Interviewer: The target is a KANL3/Tex30 alpha/beta hydrolase-like domain-containing protein from unclassified Chloroflexota: MVGGHSYGGRVASLSAAGAGTNAHGPGRAYAGLVCLSYPLHRPGAPETAVARTAHWPGIACPALLLSGTSDPFARIELLEGAMPLLPGGRLVTYPRLGHTLKPVMADALDRVAAFLAELDAAGMT

The starting binder is a nanobody: QVQLQESGGGLVQAGGSLRLSCAASEHTSSIAAFGWFRQAPGKEREFVAAINWSSGITYYADSVKGRFTISRDNAKRTQYLQMSSLKPEDTAVYYCAAMIRRRRRDYYETEQYWGQGTQVTVSS

Structure prediction before any mutation:
Amino acid sequence: MVGGHSYGGRVASLSAAGAGTNAHGPGRAYAGLVCLSYPLHRPGAPETAVARTAHWPGIACPALLLSGTSDPFARIELLEGAMPLLPGGRLVTYPRLGHTLKPVMADALDRVAAFLAELDAAGMT
Amino acid sequence: QVQLQESGGGLVQAGGSLRLSCAASEHTSSIAAFGWFRQAPGKEREFVAAINWSSGITYYADSVKGRFTISRDNAKRTQYLQMSSLKPEDTAVYYCAAMIRRRRRDYYETEQYWGQGTQVTVSS
């Protein structure tokens, strides 16, 4: 299980893509990936989303992304449009929230807990 | 329930071209994106291409970049994959995928839907 908020979530996603190759070395497939407020692109530079998702097709584990619809690091239409790159991906978005999910953290953690329970029931953990 | 209808597969010689299409059957305005995946026998399903529905931004796997082009027709709720310079290694079942946004009480959730697949066979 790997994950994080913002940059930490992006780093976790790169690790999950590397583990999915299973080439040589200790790579262990993760049971799942959780990213809160994935920094899809730089504010004002939506084209940077292509580079920041280039590794997504290599992520073999189930993934849950949670984001605000007003996040300047992840324009909602671009984030939704990039989800096909993530074959096991699910996306939850919260209206009118920016880069932090603090106002909805209780609900977001409930969604994360449900996701983890699904992974456990499937024998992934 | 969203249903996806692929068409355009078939047998073609190496160097040839095919155009795949995939239409969404429901009238919802909730399509966030379309994509294509493929799976050859005995191999894992691999990403091919994706297109953002509203902006038209595209993504391609390195193995098809420069040879395949994904596009969409908003009025027909249809996506297309133009495949050119086909190689025997492109032989696979090609699956249409759609990301559908759904409203929940206080959040939105995307769901991924898959077509039944269409066979593409590239002979040498």

How does it sit?

Designer: All structures and outcomes here are model predictions, plausible but unmeasured. Numbering is sequential, not an antibody scheme. CDR1, CDR2 and framework residues cover the target helix from Glu77 to Leu85, surrounding Pro84. CDR3 forms backbone hydrogen bonds with the target strand at Leu91 and Thr93, and binder Arg101 makes a salt bridge with target Glu80.

Interviewer: Binder Phe34, in CDR1, grazes target Pro84. What does Phe34→Tyr do?

Designer: The calculation is indifferent. Tyrosine stays equally peripheral, and the starting design remains the running best.

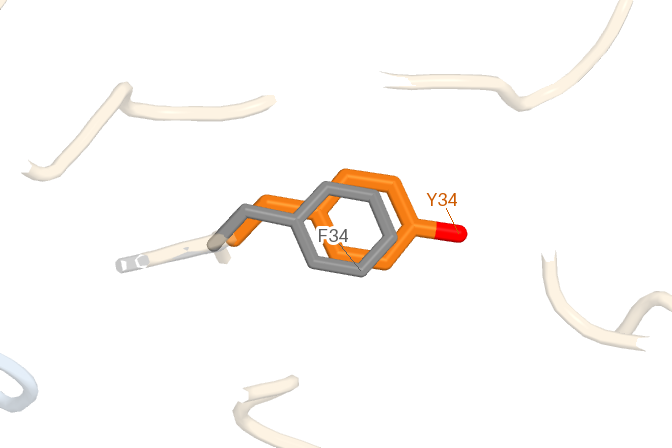
Phe34→Tyr, old side chain gray and new orange, with no target residue (otherwise blue) near enough to draw. Dashes in these pictures mark polar contacts in a single prediction; a bond that most other predictions lack is treated as absent in the text.

Interviewer: And Ala32→Gly + Ala50→Phe? These CDR1 and CDR2 alanines touch target Glu80 and Pro84, respectively.

Designer: Neither favored nor disfavored, so neither stays. Gly32 nearly loses Glu80, while Phe50 meets target Glu77, Leu78 and Gly81. The binder shifts, apparently trading contacts evenly.

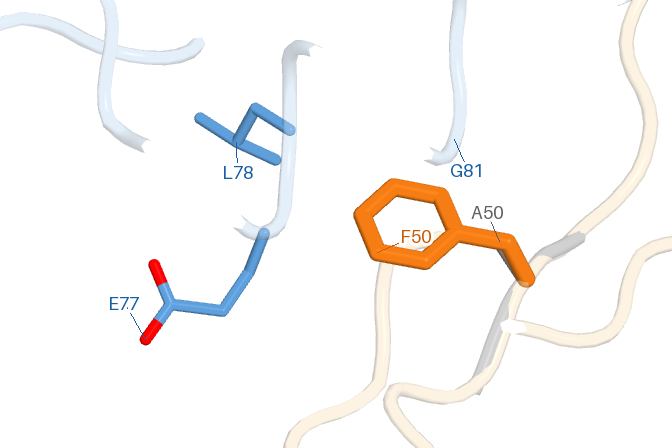
Ala50→Phe beside target Glu77, Leu78 and Gly81, with the old binder superimposed on the new pose.

Interviewer: In CDR3, Tyr108 bonds to target Thr93 through its backbone and leans on Pro95. What about Tyr108→Ser?

Designer: The calculation favors it, making it the running best. Serine keeps the backbone bond and loses Pro95, so the contacts don't explain the gain.

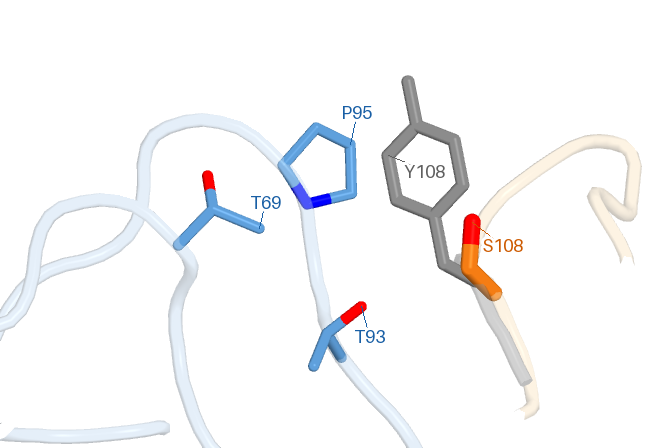
Tyr108→Ser near target Thr93 and Pro95.

Interviewer: Neighboring Tyr107 lies against target Val92, Tyr94 and Arg111, hydrogen-bonding to that arginine. Tyr107→Leu?

Designer: This mutant is disfavored. Leucine retains Val92 and Tyr94 but loses the arginine, which a flat ring probably reaches better.

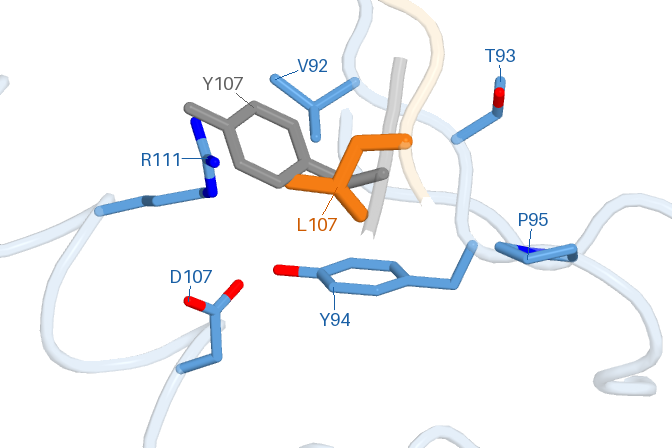
Tyr107→Leu among target Val92, Tyr94 and Arg111.

Interviewer: What of Met99→Ala + Glu111→Arg, in CDR3? The methionine contacts target Met83 and Pro84; the glutamate skims target Arg90.

Designer: The pair is favored and carried forward. Ala99 keeps Pro84, and binder Arg111 rests against Arg90 despite their like charges. Binder Glu109, Gln112 and Trp114 gain contacts with target Arg90, Met83 and Pro87, respectively. The loop may settle better, but neither mutation can be credited alone.

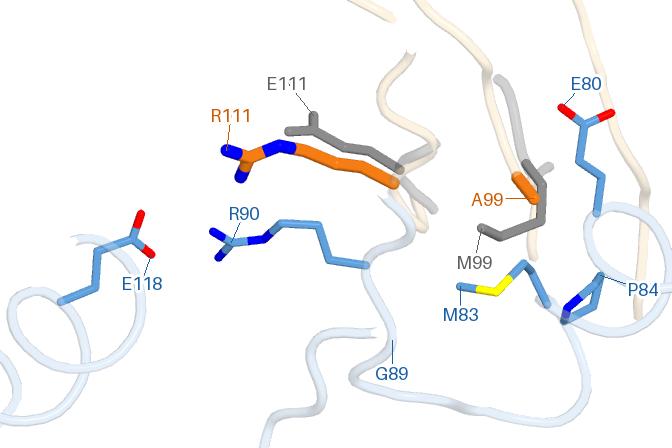
Met99→Ala + Glu111→Arg with target Met83, Pro84 and Arg90.

Interviewer: Binder Thr110 pairs its backbone with target Leu91. How does Thr110→Trp fare?

Designer: The calculation disfavors it. Tryptophan keeps that bond and touches target Glu80, Leu91 and Thr93, but binder Arg101 and Glu109 lose packing. Its bulk may displace them.

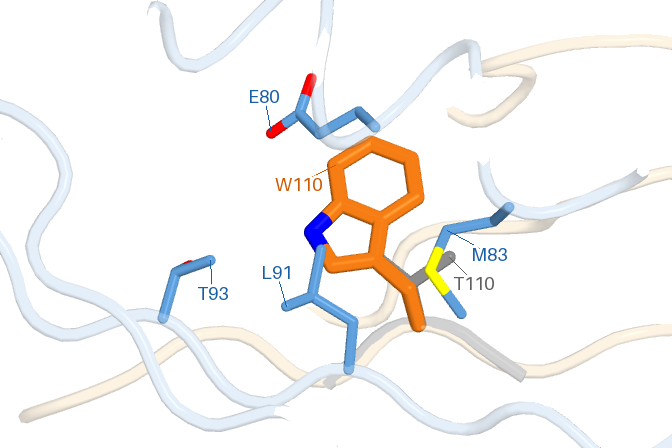
Thr110→Trp near target Glu80, Leu91 and Thr93.

Interviewer: Ile57, in CDR2, only brushes target Leu78. Ile57→Glu?

Designer: That is disfavored. Glutamate forms a salt bridge with target Arg75 but approaches target Glu77, where repulsion may outweigh the benefit.

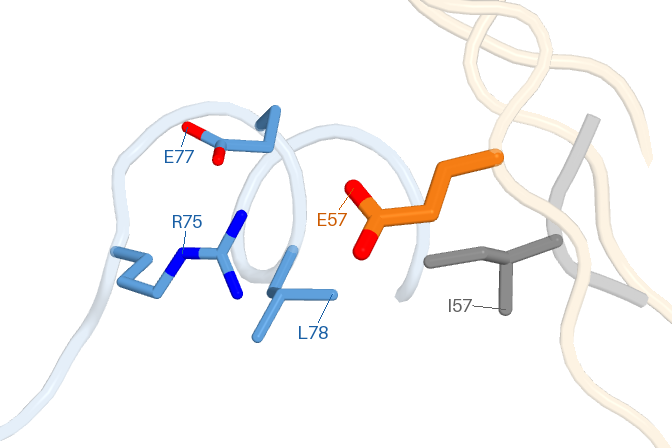
Ile57→Glu with target Arg75, Glu77 and Leu78.

Interviewer: And Ser108→Tyr + Thr110→Ile, at the positions whose backbones bond to target Thr93 and Leu91?

Designer: It comes out level, leaving the running best unchanged. Both bonds persist, and the side chains add packing against target Pro95 and Leu91. Packing lost by binder Ala99 and Arg101 may offset that.

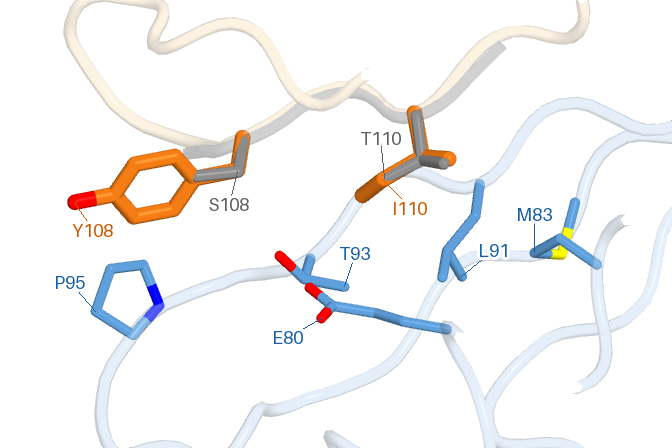
Ser108→Tyr + Thr110→Ile along target Leu91, Thr93 and Pro95.

Interviewer: Back at the ring against target Val92, Tyr94 and Arg111, what does Tyr107→His do?

Designer: The calculation has no preference, so tyrosine stays. Histidine preserves all three contacts and the hydrogen bond, suggesting that a smaller ring suffices.

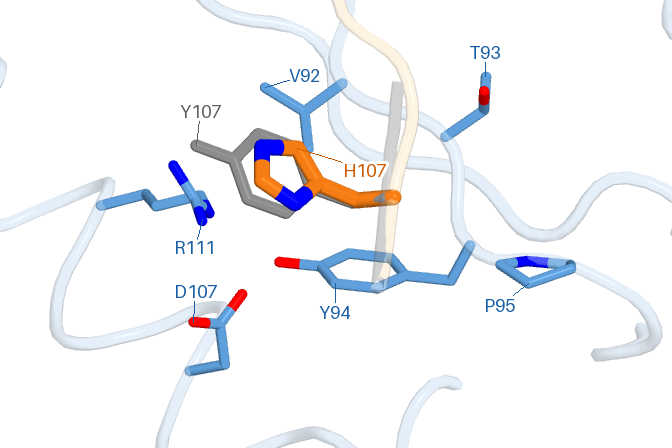
Tyr107→His among target Val92, Tyr94 and Arg111.

Interviewer: Gln112, in CDR3, touches target Met83 and hydrogen-bonds to the backbones of Met83 and Leu86. Gln112→Leu?

Designer: Favored by the calculation, this becomes the running best. Leucine gives up those bonds and nestles against target Pro84 and Pro87. Their nonpolar rings probably suit it, and burying leucine avoids the cost of stripping water from an amide.

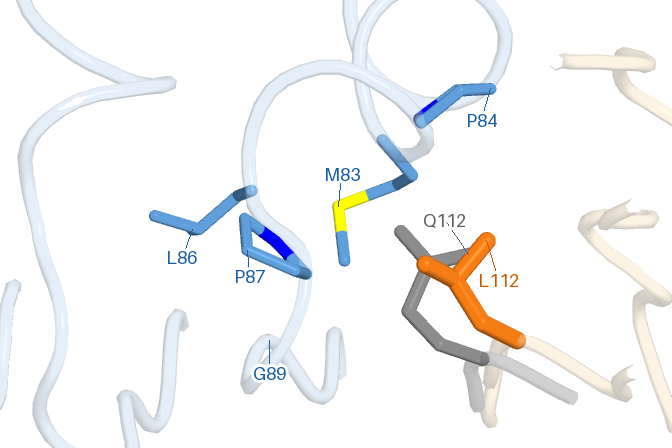
Gln112→Leu beside target Met83, Pro84, Leu86 and Pro87.

Interviewer: Binder Thr110 now rests against target Leu91 as well as bonding to it. Thr110→Val?

Designer: No appreciable change, so threonine remains. Similarly sized valine keeps both interactions and adds target Glu80 and Met83. The hydroxyl seems dispensable.

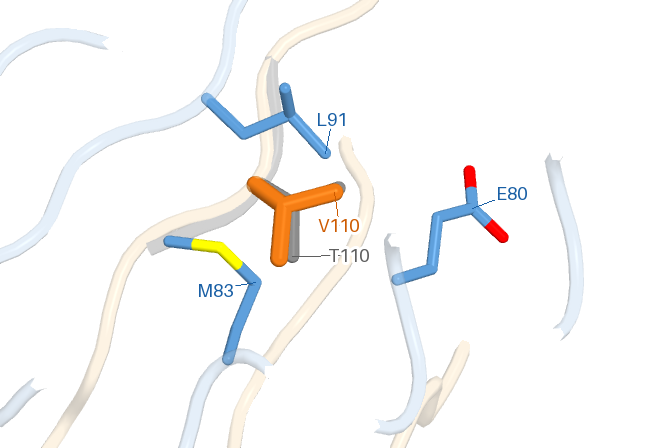
Thr110→Val with target Glu80, Met83 and Leu91.

Interviewer: Consider Asp106→Tyr + Leu112→Tyr, in CDR3. The aspartate hardly reaches target Tyr94 and Pro95; the leucine covers target Pro84 and Pro87.

Designer: The calculation strongly disfavors this mutant. Tyr106 remains peripheral, Tyr112 exchanges Pro87 for target Met83, and binder Ala33, Phe47 and Tyr59 each lose a contact. The larger residue at 112 might disturb the fit over the helix, though the two effects cannot be separated.

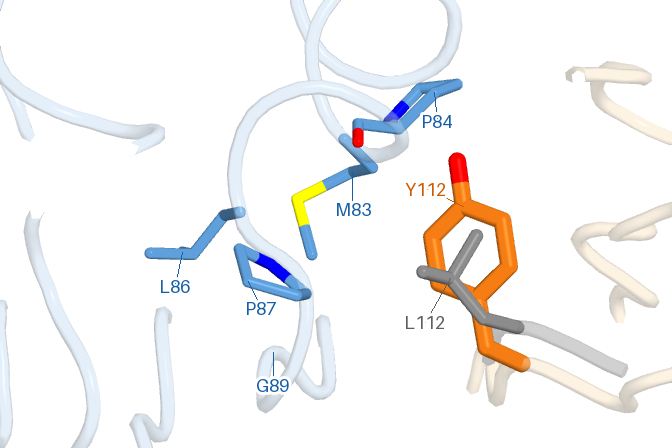
Leu112→Tyr near target Met83, Pro84 and Pro87.

Interviewer: What about Ser108→Tyr alone, where serine bonds to the backbone of target Thr93?

Designer: It is a tie, and serine stays. Tyrosine keeps the bond and regains target Pro95. Serine's earlier advantage may depend on the surrounding sequence.

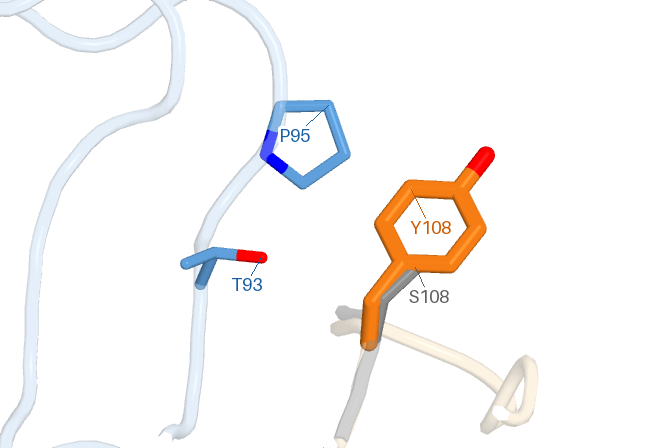
Ser108→Tyr beside target Thr93 and Pro95.

Interviewer: Binder Ala99 touches target Pro84, and Arg101 pairs with target Glu80. Ala99→Ser + Arg101→Tyr?

Designer: Together they are disfavored. Ser99 keeps Pro84 and bonds to Glu80's backbone, while Tyr101 touches Glu80 without a salt bridge. Losing that charge may matter, even though binder Arg103 forms a replacement bridge, but either mutation could be responsible.

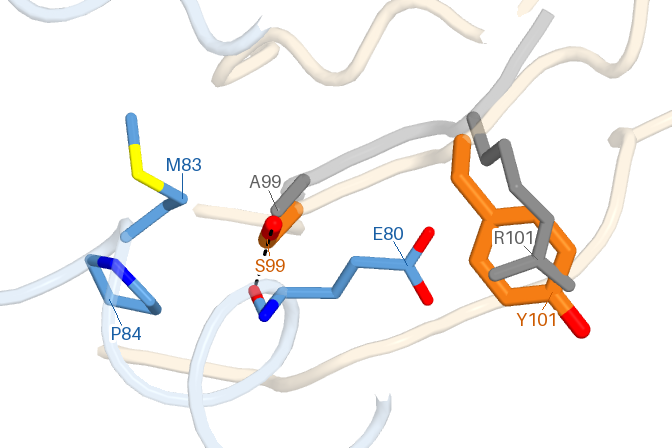
Ala99→Ser + Arg101→Tyr with target Glu80, Met83 and Pro84.

Interviewer: Tyr107→Phe removes the hydroxyl from a residue that hydrogen-bonds to target Arg111. What happens?

Designer: The result is neutral, and the running best stands. Phenylalanine loses the bond yet still contacts target Val92, Tyr94 and Arg111. Taken with leucine and histidine, this suggests the ring is what counts.

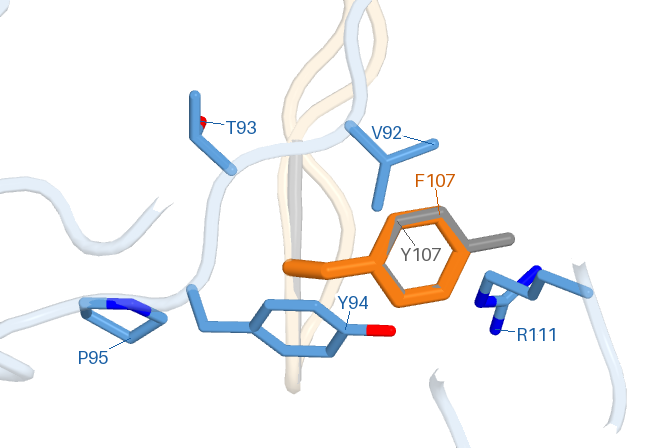
Tyr107→Phe among target Val92, Tyr94 and Arg111.

Interviewer: Gly35, in CDR1, sits just within reach of target Pro84. Gly35→Leu?

Designer: It is heavily disfavored by the calculation. The nanobody adopts a different pose, with leucine merely grazing target Pro57. The original arrangement probably lacks room for that side chain.

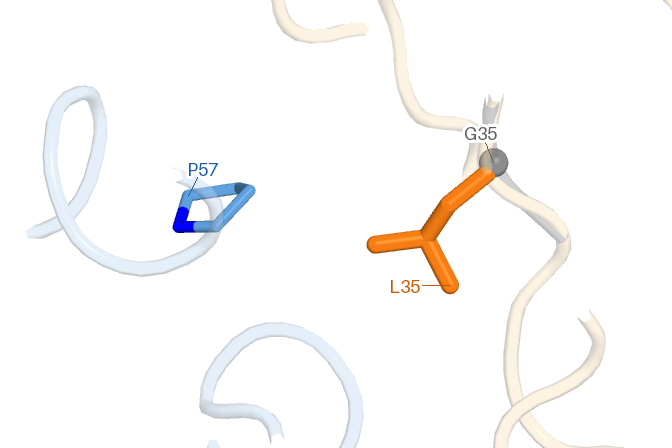
Gly35→Leu near target Pro57, with the old binder superimposed on the new pose.

Interviewer: In CDR2, Asn52 hydrogen-bonds to the backbone of target Glu77 and lies over Gly81. Asn52→Arg?

Designer: The calculation disfavors it by a wide margin. Arginine keeps Gly81 but loses the bond. A short amide likely fits this close approach to the helix better than a long, charged chain.

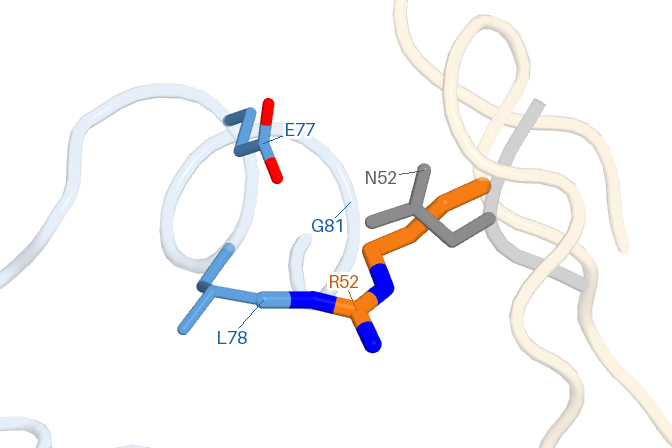
Asn52→Arg with target Glu77, Leu78 and Gly81.

Interviewer: And Ser108→Arg, at the backbone link to target Thr93?

Designer: Essentially unchanged, so it isn't kept. Arginine maintains the link and adds a salt bridge to target Glu80, perhaps redundant because binder Arg101 already supplies one.

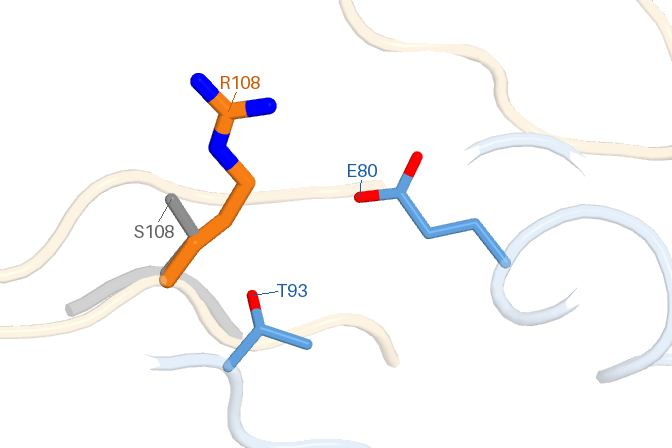
Ser108→Arg with target Glu80 and Thr93.

Interviewer: Which design is best overall?

Designer: The one carrying Met99→Ala + Tyr108→Ser + Glu111→Arg + Gln112→Leu, strongly favored by the calculation over the start: QVQLQESGGGLVQAGGSLRLSCAASEHTSSIAAFGWFRQAPGKEREFVAAINWSSGITYYADSVKGRFTISRDNAKRTQYLQMSSLKPEDTAVYYCAAAIRRRRRDYSETRLYWGQGTQVTVSS

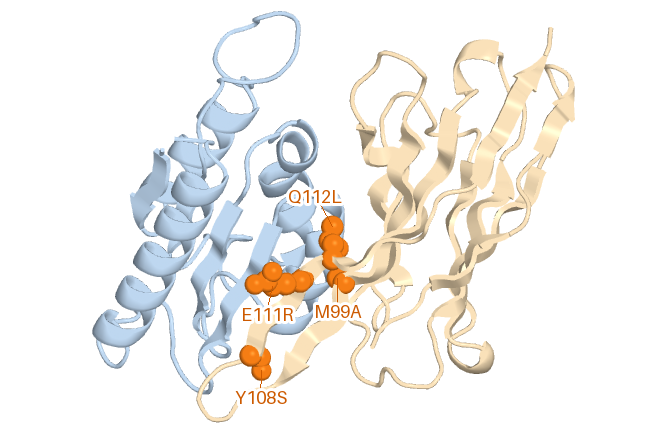
The final complex, target pale blue and binder pale orange, with side chains that differ from the start as orange spheres.

Interviewer: What does this target want from a binder?

Designer: The predictions favor a snug, nonpolar surround for target Pro84 and Pro87, supplied by binder Ala33, Phe37, Ala50, Ala99, Leu112 and Trp114. Along the helix, they favor a short hydrogen-bonding residue at binder 52 and probably a positive charge at 101. Binder Ala99 and Arg111 are supported only as a pair.

Along the target strand, they favor an aromatic ring at binder 107, with backbone pairing at 108 and 110. Position 108 tolerates varied side chains, while 110 suits compact, branched ones.

They argue against bulk at binder 35, tryptophan at 110, arginine at 52, glutamate at 57, and tyrosines at 106 and 112 together. An added contact or salt bridge does not by itself improve predicted binding, especially when existing contacts are lost in exchange.